Client: The target is a KOW domain-containing protein from Lachnospiraceae, with this sequence: MDTLKIYQEYKFKKGGSEFHISEGEKLKVKTDKGIFEGVLTSVGAFGDDFHLDIGDESVKIHCDKVIDIIPV

The starting minibinder is: DVEELLRAIAYEYGKYFLIEILDNPDSYEEEEDTYIIENEDYIAEVIEDPEKGMAIVTAYRKDKPDRWIRFYVEEQ

This is the structural model for those sequences.
């Protein structure tokens, strides 16, 4: 059996905005708690949150808390 | 094979709701290279291109249709 190569994307809407982000993409995510800059590493099992690797830690961001996402 | 594909994704990405859909589907629709499998809570849509050895899997919760997770799959 051949091996599989798999890539993940995540799309969600918040307010009047639509966000479409890909695994491995570096992002600036603006929330009510501040701006987090990091690499998208995973999406939660039910698509409600995602994780950014911001260097020395990983930040879990719920999609409902997102104000804006800016590609770096 | 759709079942093998969805189990591989579930294992690699920790998306075990795909296994729940496979084990207890409410409906399974197949037309040509497009498969739609769902249970009470979730939908998984599989579009295969067997000539290119590729597939696109889109999965989402029925109560949150404005968000989805998508997987692009290639055989090596």
């Amino acid at each position: 059996m051949d091996t599989l190569k798999i890539y993940q994307e995540y799309k969600f809407k918040k307010g009047g905005s639509e966000f479409h982000i890909s695994e491995g993409e570096k992002l600036k995510v603006k929330t009510d708690k501040g701006i987090f800059e990091g690499v998208l590493t995973s999406v939660g099992a039910f698509g409600d949150d995602f994780h950014l690797d911001i260097g020395d830690e990983s930040v879990k961001i719920h999609c409902d808390k997102v104000i804006d996402i800016i590609p770096v | 094979d759709v079942e093998e594909l969805l189990r591989a994704i579930a294992y690699e990405y920790g998306k075990y709701f795909l296994i729940e859909i496979l084990d207890n589907p409410d409906s399974y629709e197949e037309e040509e290279d497009t498969y739609i499998i769902e249970n009470e809570d979730y939908i998984a849509e599989v579009i295969e291109d067997p000539e290119k050895g590729m597939a696109i899997v889109t999965a989402y919760r029925k109560d949150k249709p404005d968000r989805w997770i998508r997987f692009y799959v290639e055989e090596q």

Consultant: All structures and binding changes here are computational predictions, not observations.

Client: What does glutamine in place of the binder's Trp68 do?

Consultant: Predicted affinity increases, so this becomes the parent, the design that further swaps build on. Position 68 lies in the binder's fifth strand, where tryptophan rests against target Glu9, Lys11 and His20. Glutamine gives up that packing but keeps the backbone hydrogen bond to Lys11. Perhaps a smaller, polar side chain suits this charged surface better.

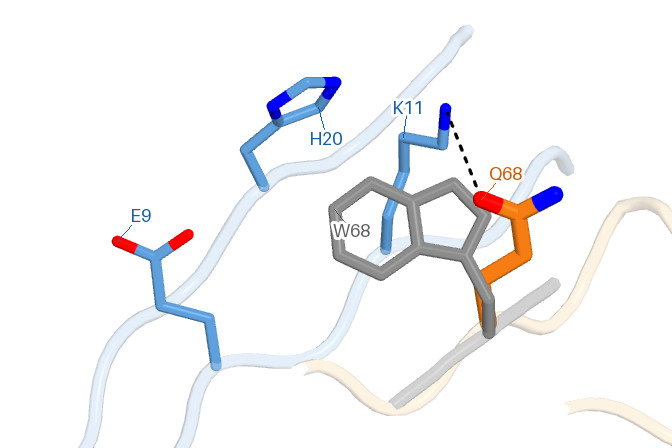
Glutamine (orange) in place of Trp68 (gray), with target Glu9, Lys11 and His20 in blue. Dashes in these pictures mark polar contacts in a single prediction; some don't hold up in repeat predictions, and the text doesn't count them.

Client: Next, lysine in place of Glu12, arginine in place of Phe71 and glycine in place of Glu74?

Consultant: The calculation strongly disfavors them. Lys12, in the first helix, gains a hydrogen bond to target Ile6, but in the fifth strand Arg71 loses phenylalanine's contact with Ile6 and engages only target Gln8. Gly74 keeps its backbone bond to target Lys5, while binder Gln76 leaves target Thr3. Lost hydrophobic packing and a floppier strand could both contribute.

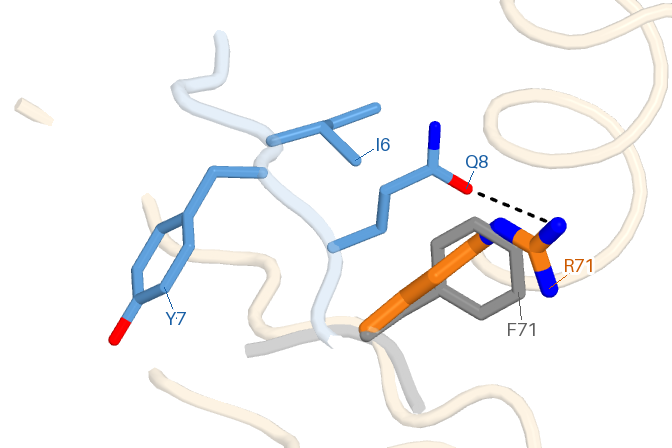
Arginine in place of Phe71, near target Ile6, Tyr7 and Gln8.

Client: And valine in place of Phe17, with arginine in place of Ile69?

Consultant: Predicted affinity decreases. Either residue at 17, in the second helix, only grazes target Ala45. Ile69 nestles against target Gln8, Val43 and Gly47; arginine keeps Val43 and bonds to the backbone of Gly44 and Ala45. Binder Arg61 also loses its salt bridge to target Asp48. The new hydrogen bonds may not repay the lost packing.

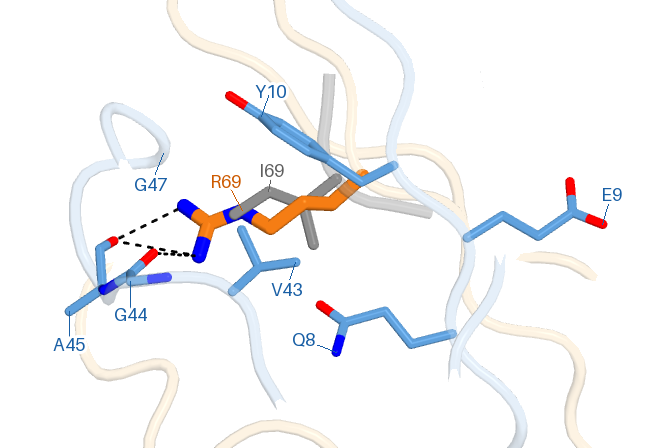
Arginine in place of Ile69, with target Gln8, Val43, Gly44, Ala45 and Gly47.

Client: How about lysine in place of Arg67, asparagine in place of Phe71 and tyrosine in place of Gln76?

Consultant: This step is predicted to be harmful. Arg67, in the fifth strand, forms salt bridges with target Asp48 and Asp64, whereas lysine reaches only Asp48. Asn71 still meets target Ile6 and Gln8, with less hydrophobic surface. At the tail, Tyr76 loses glutamine's hold on target Thr3 and Lys5. Any of these could matter.

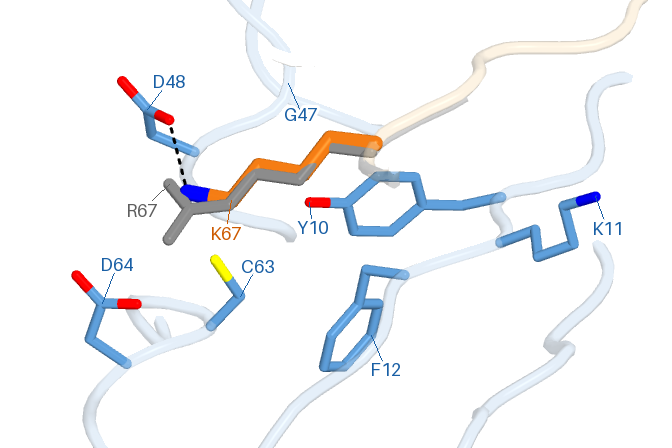
Lysine in place of Arg67, with target Phe12, Asp48, Cys63 and Asp64.

Client: What about leucine in place of Arg67 and arginine in place of Gln68?

Consultant: Predicted affinity decreases sharply, and the complex cannot be modelled with confidence, so the new contacts are unknown. Leucine cannot form Arg67's salt bridges, and Arg68 would put positive charge near target Lys11, but these are only possible explanations.

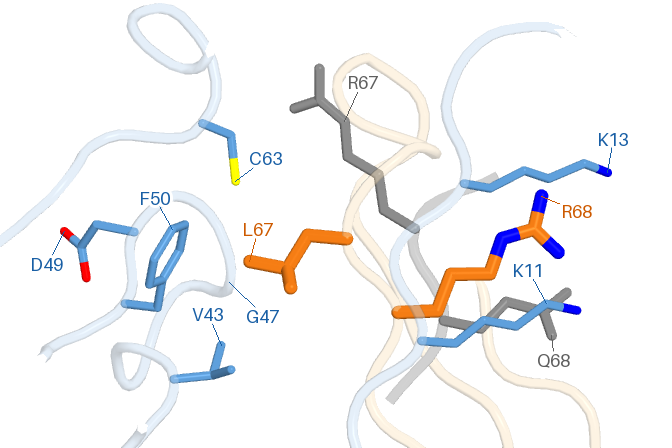
Leucine in place of Arg67 and arginine in place of Gln68, with target Lys11, Lys13 and Cys63.

Client: Tryptophan in place of Arg67, together with tyrosine in place of Phe71?

Consultant: The pair is disfavored by the calculation. Trp67 lies against a broad patch including target Tyr10, Phe12, Phe50 and Val66, but forfeits the salt bridges. Tyr71 keeps its packing and adds a hydrogen bond to target Gln8, while binder Tyr13 loses one to target Glu23. Extra hydrophobic contact may be a poor substitute for charge pairing here.

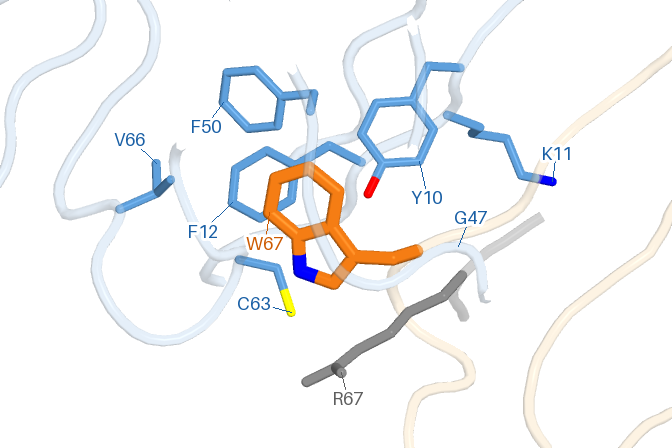
Tryptophan in place of Arg67, with target Tyr10, Phe12, Phe50, Cys63 and Val66.

Client: What follows from tyrosine in place of Lys15 and leucine in place of Asp66?

Consultant: They are predicted to be harmless but no improvement, so the parent stays. Both sit in loops. Tyr15 preserves lysine's contacts with target Val43 and Ala45 and adds a hydrogen bond to Gln8, though binder Tyr13 loses its bond to target Ile6. Leu66 meets target Lys13 as aspartate does, backbone bond included, suggesting a tolerant position.

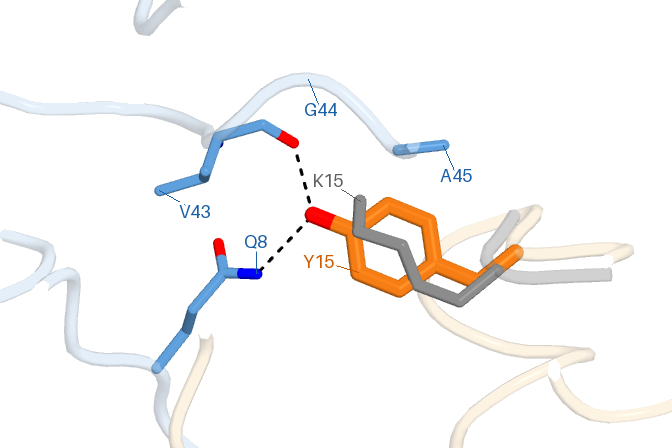
Tyrosine in place of Lys15, near target Gln8, Val43 and Ala45.

Client: Now glycine in place of Tyr13, glutamate in place of Lys15 and tryptophan in place of Gln68?

Consultant: The predicted harm is large. Glycine removes the first helix's hydrogen bonds to target Ile6 and Glu23, along with most of tyrosine's packing, and may destabilize that helix. Glu15 loses the bond to target Val43. Trp68 leans on target Lys11 and Lys13, but restores a residue already disfavored on its own.

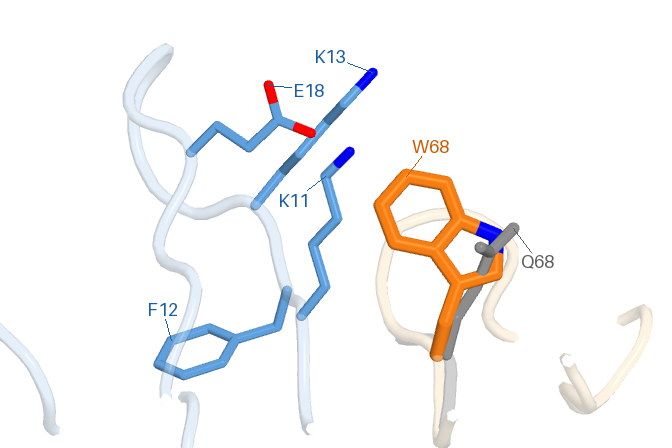
Tryptophan in place of Gln68, near target Lys11, Phe12, Lys13 and Glu18.

Client: And lysine in place of Glu75 alone?

Consultant: Predicted affinity is essentially unchanged. Both side chains, at the end of the fifth strand, merely brush target Thr3 and Leu4, which probably explains why reversing the charge matters so little.

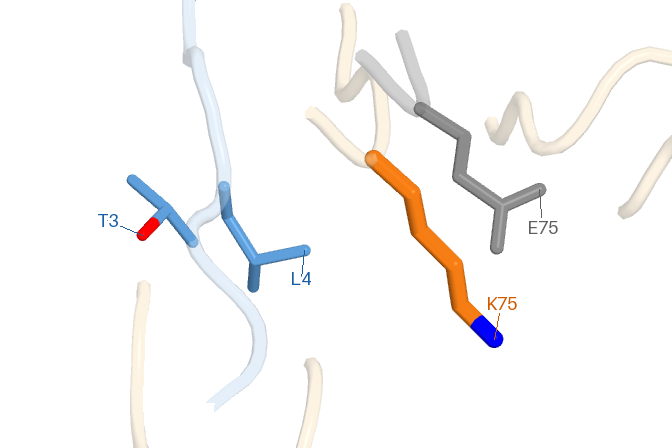
Lysine in place of Glu75, beside target Thr3 and Leu4.

Client: How do lysine in place of Tyr13 and asparagine in place of Lys15 fare?

Consultant: The calculation favors them, making this the parent. Binder Lys13 lets go of target Gln8, keeps tyrosine's contacts with Ile6 and turns the hydrogen bond with Glu23 into a salt bridge. Asn15 loses the bond to target Val43, but neighboring Tyr16 gains a backbone bond to target Ala45. The charge pairing plausibly helps, though neither swap is isolated.

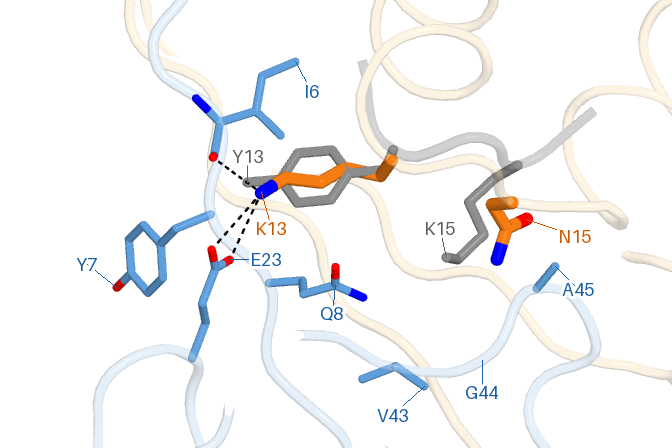
Lysine in place of Tyr13 and asparagine in place of Lys15, with target Ile6, Glu23, Val43 and Ala45.

Client: Then tyrosine in place of the binder's Lys13, tyrosine in place of Ile43 and tryptophan in place of Gln68?

Consultant: Predicted affinity decreases. Tyr13 regains target Gln8 but trades the Glu23 salt bridge for a hydrogen bond, and binder Ile9 and Glu12 come away from target Ile6. Position 43, in the third strand, makes no lasting target contact either way. Trp68 again lies against target Lys11 and may share the blame.

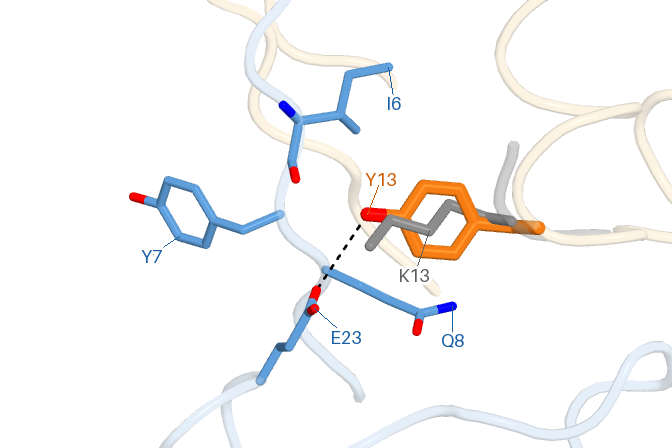
Tyrosine in place of binder Lys13, with target Ile6, Gln8 and Glu23.

Client: What does arginine in place of Lys64 change?

Consultant: The calculation is indifferent. This loop lysine only skims target Asp48, and arginine finds no stable partner, so little seems to be at stake.

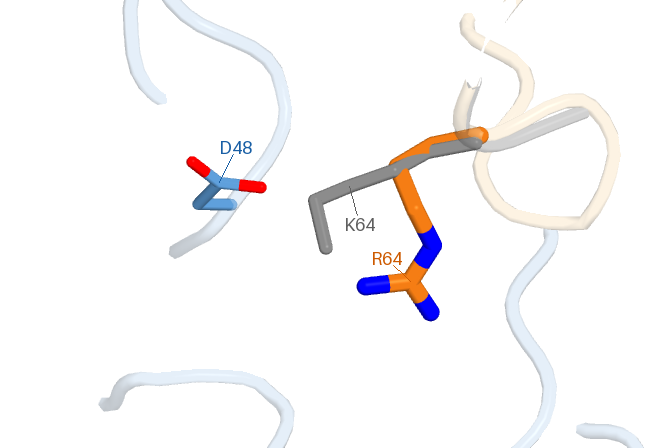
Arginine in place of Lys64, near target Asp48.

Client: Phenylalanine in place of Tyr16 and tyrosine in place of Phe17?

Consultant: Predicted affinity holds level. In the second helix, Phe16 keeps tyrosine's contacts with target Ala45 and Phe46. Tyr17 still touches Phe46 and adds a hydrogen bond to its backbone, with no evident net benefit. Either ring seems acceptable.

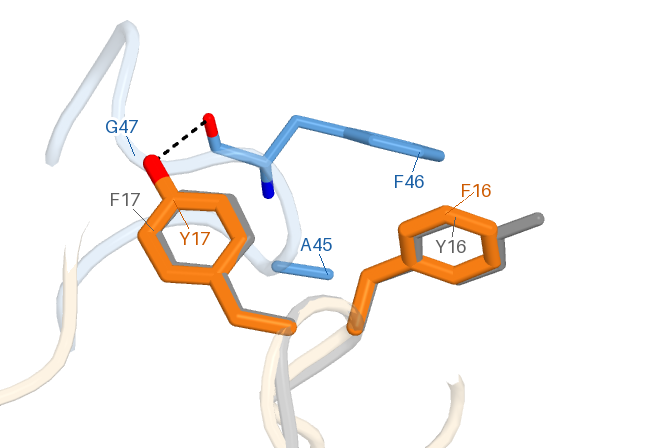
Phenylalanine in place of Tyr16 and tyrosine in place of Phe17, with target Ala45, Phe46 and Gly47.

Client: What about glutamate in place of Gln76?

Consultant: That swap is neutral in the calculation. Glutamate loses the packing against target Thr3 but retains the backbone bond to it and the contact with Lys5. Its negative charge forms no salt bridge with that lysine.

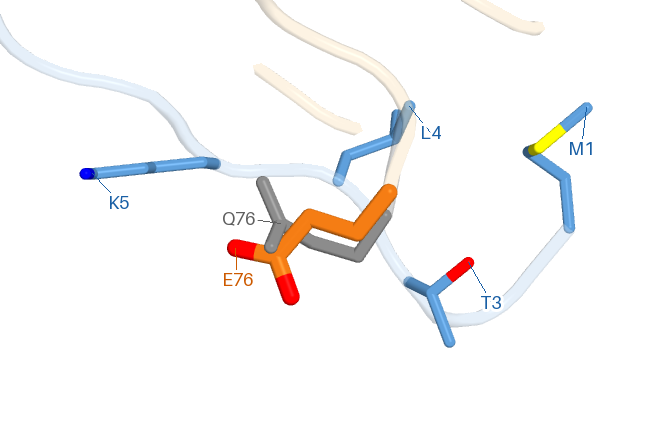
Glutamate in place of Gln76, near target Thr3, Leu4 and Lys5.

Client: And histidine in place of the binder's Lys13, asparagine in place of Arg70 and asparagine in place of Gln76?

Consultant: Together they are predicted to be harmful. His13 touches target Ile6 and Gln8 but loses both the hydrogen bond to Ile6 and the Glu23 salt bridge, a plausible cost. Asn70 keeps the strand's backbone bond to target Glu9, and Asn76 adds a hydrogen bond to target Thr3 and contact with Met1.

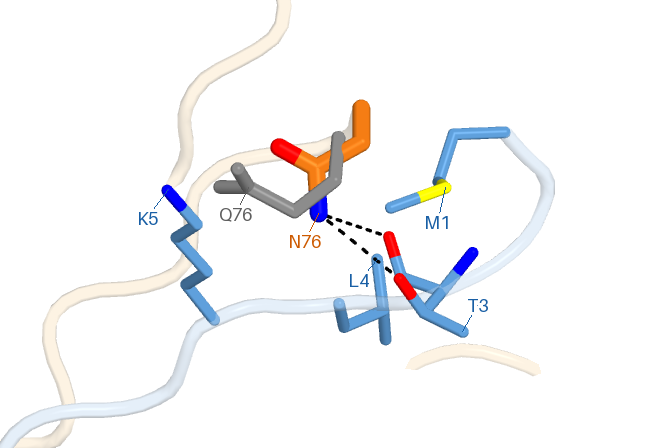
Asparagine in place of Gln76, with target Met1, Thr3 and Lys5.

Client: What of tryptophan in place of Tyr42, leucine in place of Ile69 and glutamine in place of Glu74?

Consultant: This step is predicted to be helpful and becomes the parent. From the third strand, Trp42 reaches target Phe46, which tyrosine in the previous parent does not reliably do. Leu69 keeps isoleucine's contacts with target Tyr10, Val43 and Gly47, and Gln74 keeps the backbone bond to target Lys5. Binder Asn15 takes over from Tyr16 in bonding to target Ala45, while binder Lys13 loses its bond to target Ile6. The added aromatic contact may help, but the credit cannot be divided.

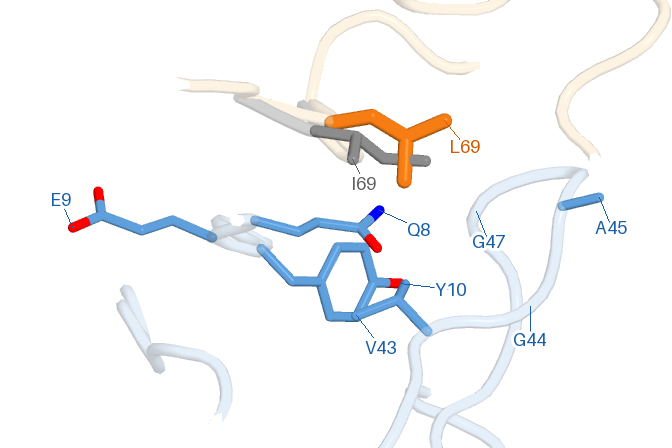
Leucine in place of Ile69, with target Tyr10, Val43 and Gly47.

Client: Arginine in place of Glu4 and isoleucine in place of Leu5?

Consultant: Predicted affinity increases, and both are kept. Neither old residue, early in the first helix, holds the target steadily. Arg4 now lies against target Leu4, and Ile5 just grazes it. Arginine's long side chain may help cover that leucine, though the swaps are not separated.

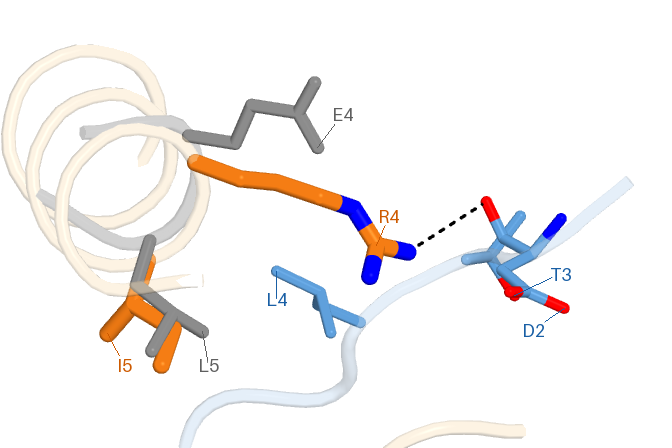
Arginine in place of Glu4 and isoleucine in place of Leu5, with target Asp2, Thr3 and Leu4.

Client: Which design is best overall?

Consultant: That last one, which has a confidently modelled interface and far higher predicted affinity than the start: DVERILRAIAYEKGNYFLIEILDNPDSYEEEEDTYIIENEDWIAEVIEDPEKGMAIVTAYRKDKPDRQLRFYVQEQ

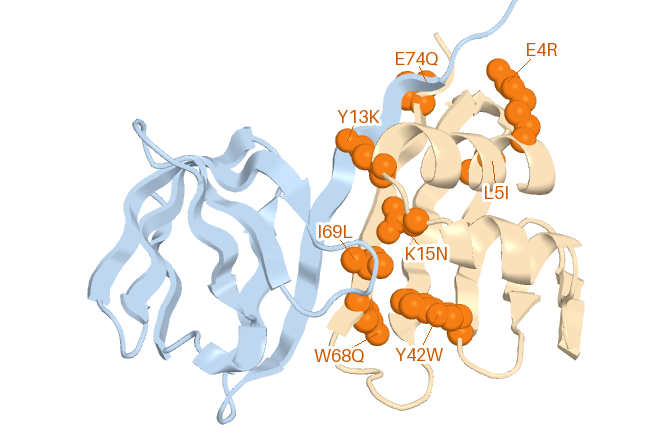
The final complex, with the target pale blue, the binder pale orange and side chains that differ from the start as orange spheres.

Client: So what does this target want from a binder?

Consultant: The predictions favor a strand, with its flanking residues from 66 to 76, that pairs backbone to backbone with target Thr3 through Lys13. Along it they favor hydrophobic side chains: Leu69 against target Tyr10 and Val43, Phe71 against Ile6, and Val73 against Leu4 and Ile6. Arg67 pairs with target Asp48 and Asp64, and at 68 glutamine is preferred to tryptophan, the only gain traced to a single swap.

Around that strand, the favored combinations put lysine at 13 for target Glu23, asparagine at 15 for Ala45, tryptophan at 42 for Phe46 and arginine at 4 for Leu4. Positions 64, 66 and 75 look tolerant. The predictions argue against replacing Arg67 or Phe71, putting arginine at 69, or using glycine at 13 or 74, though each of those warnings rests on swaps made in combination.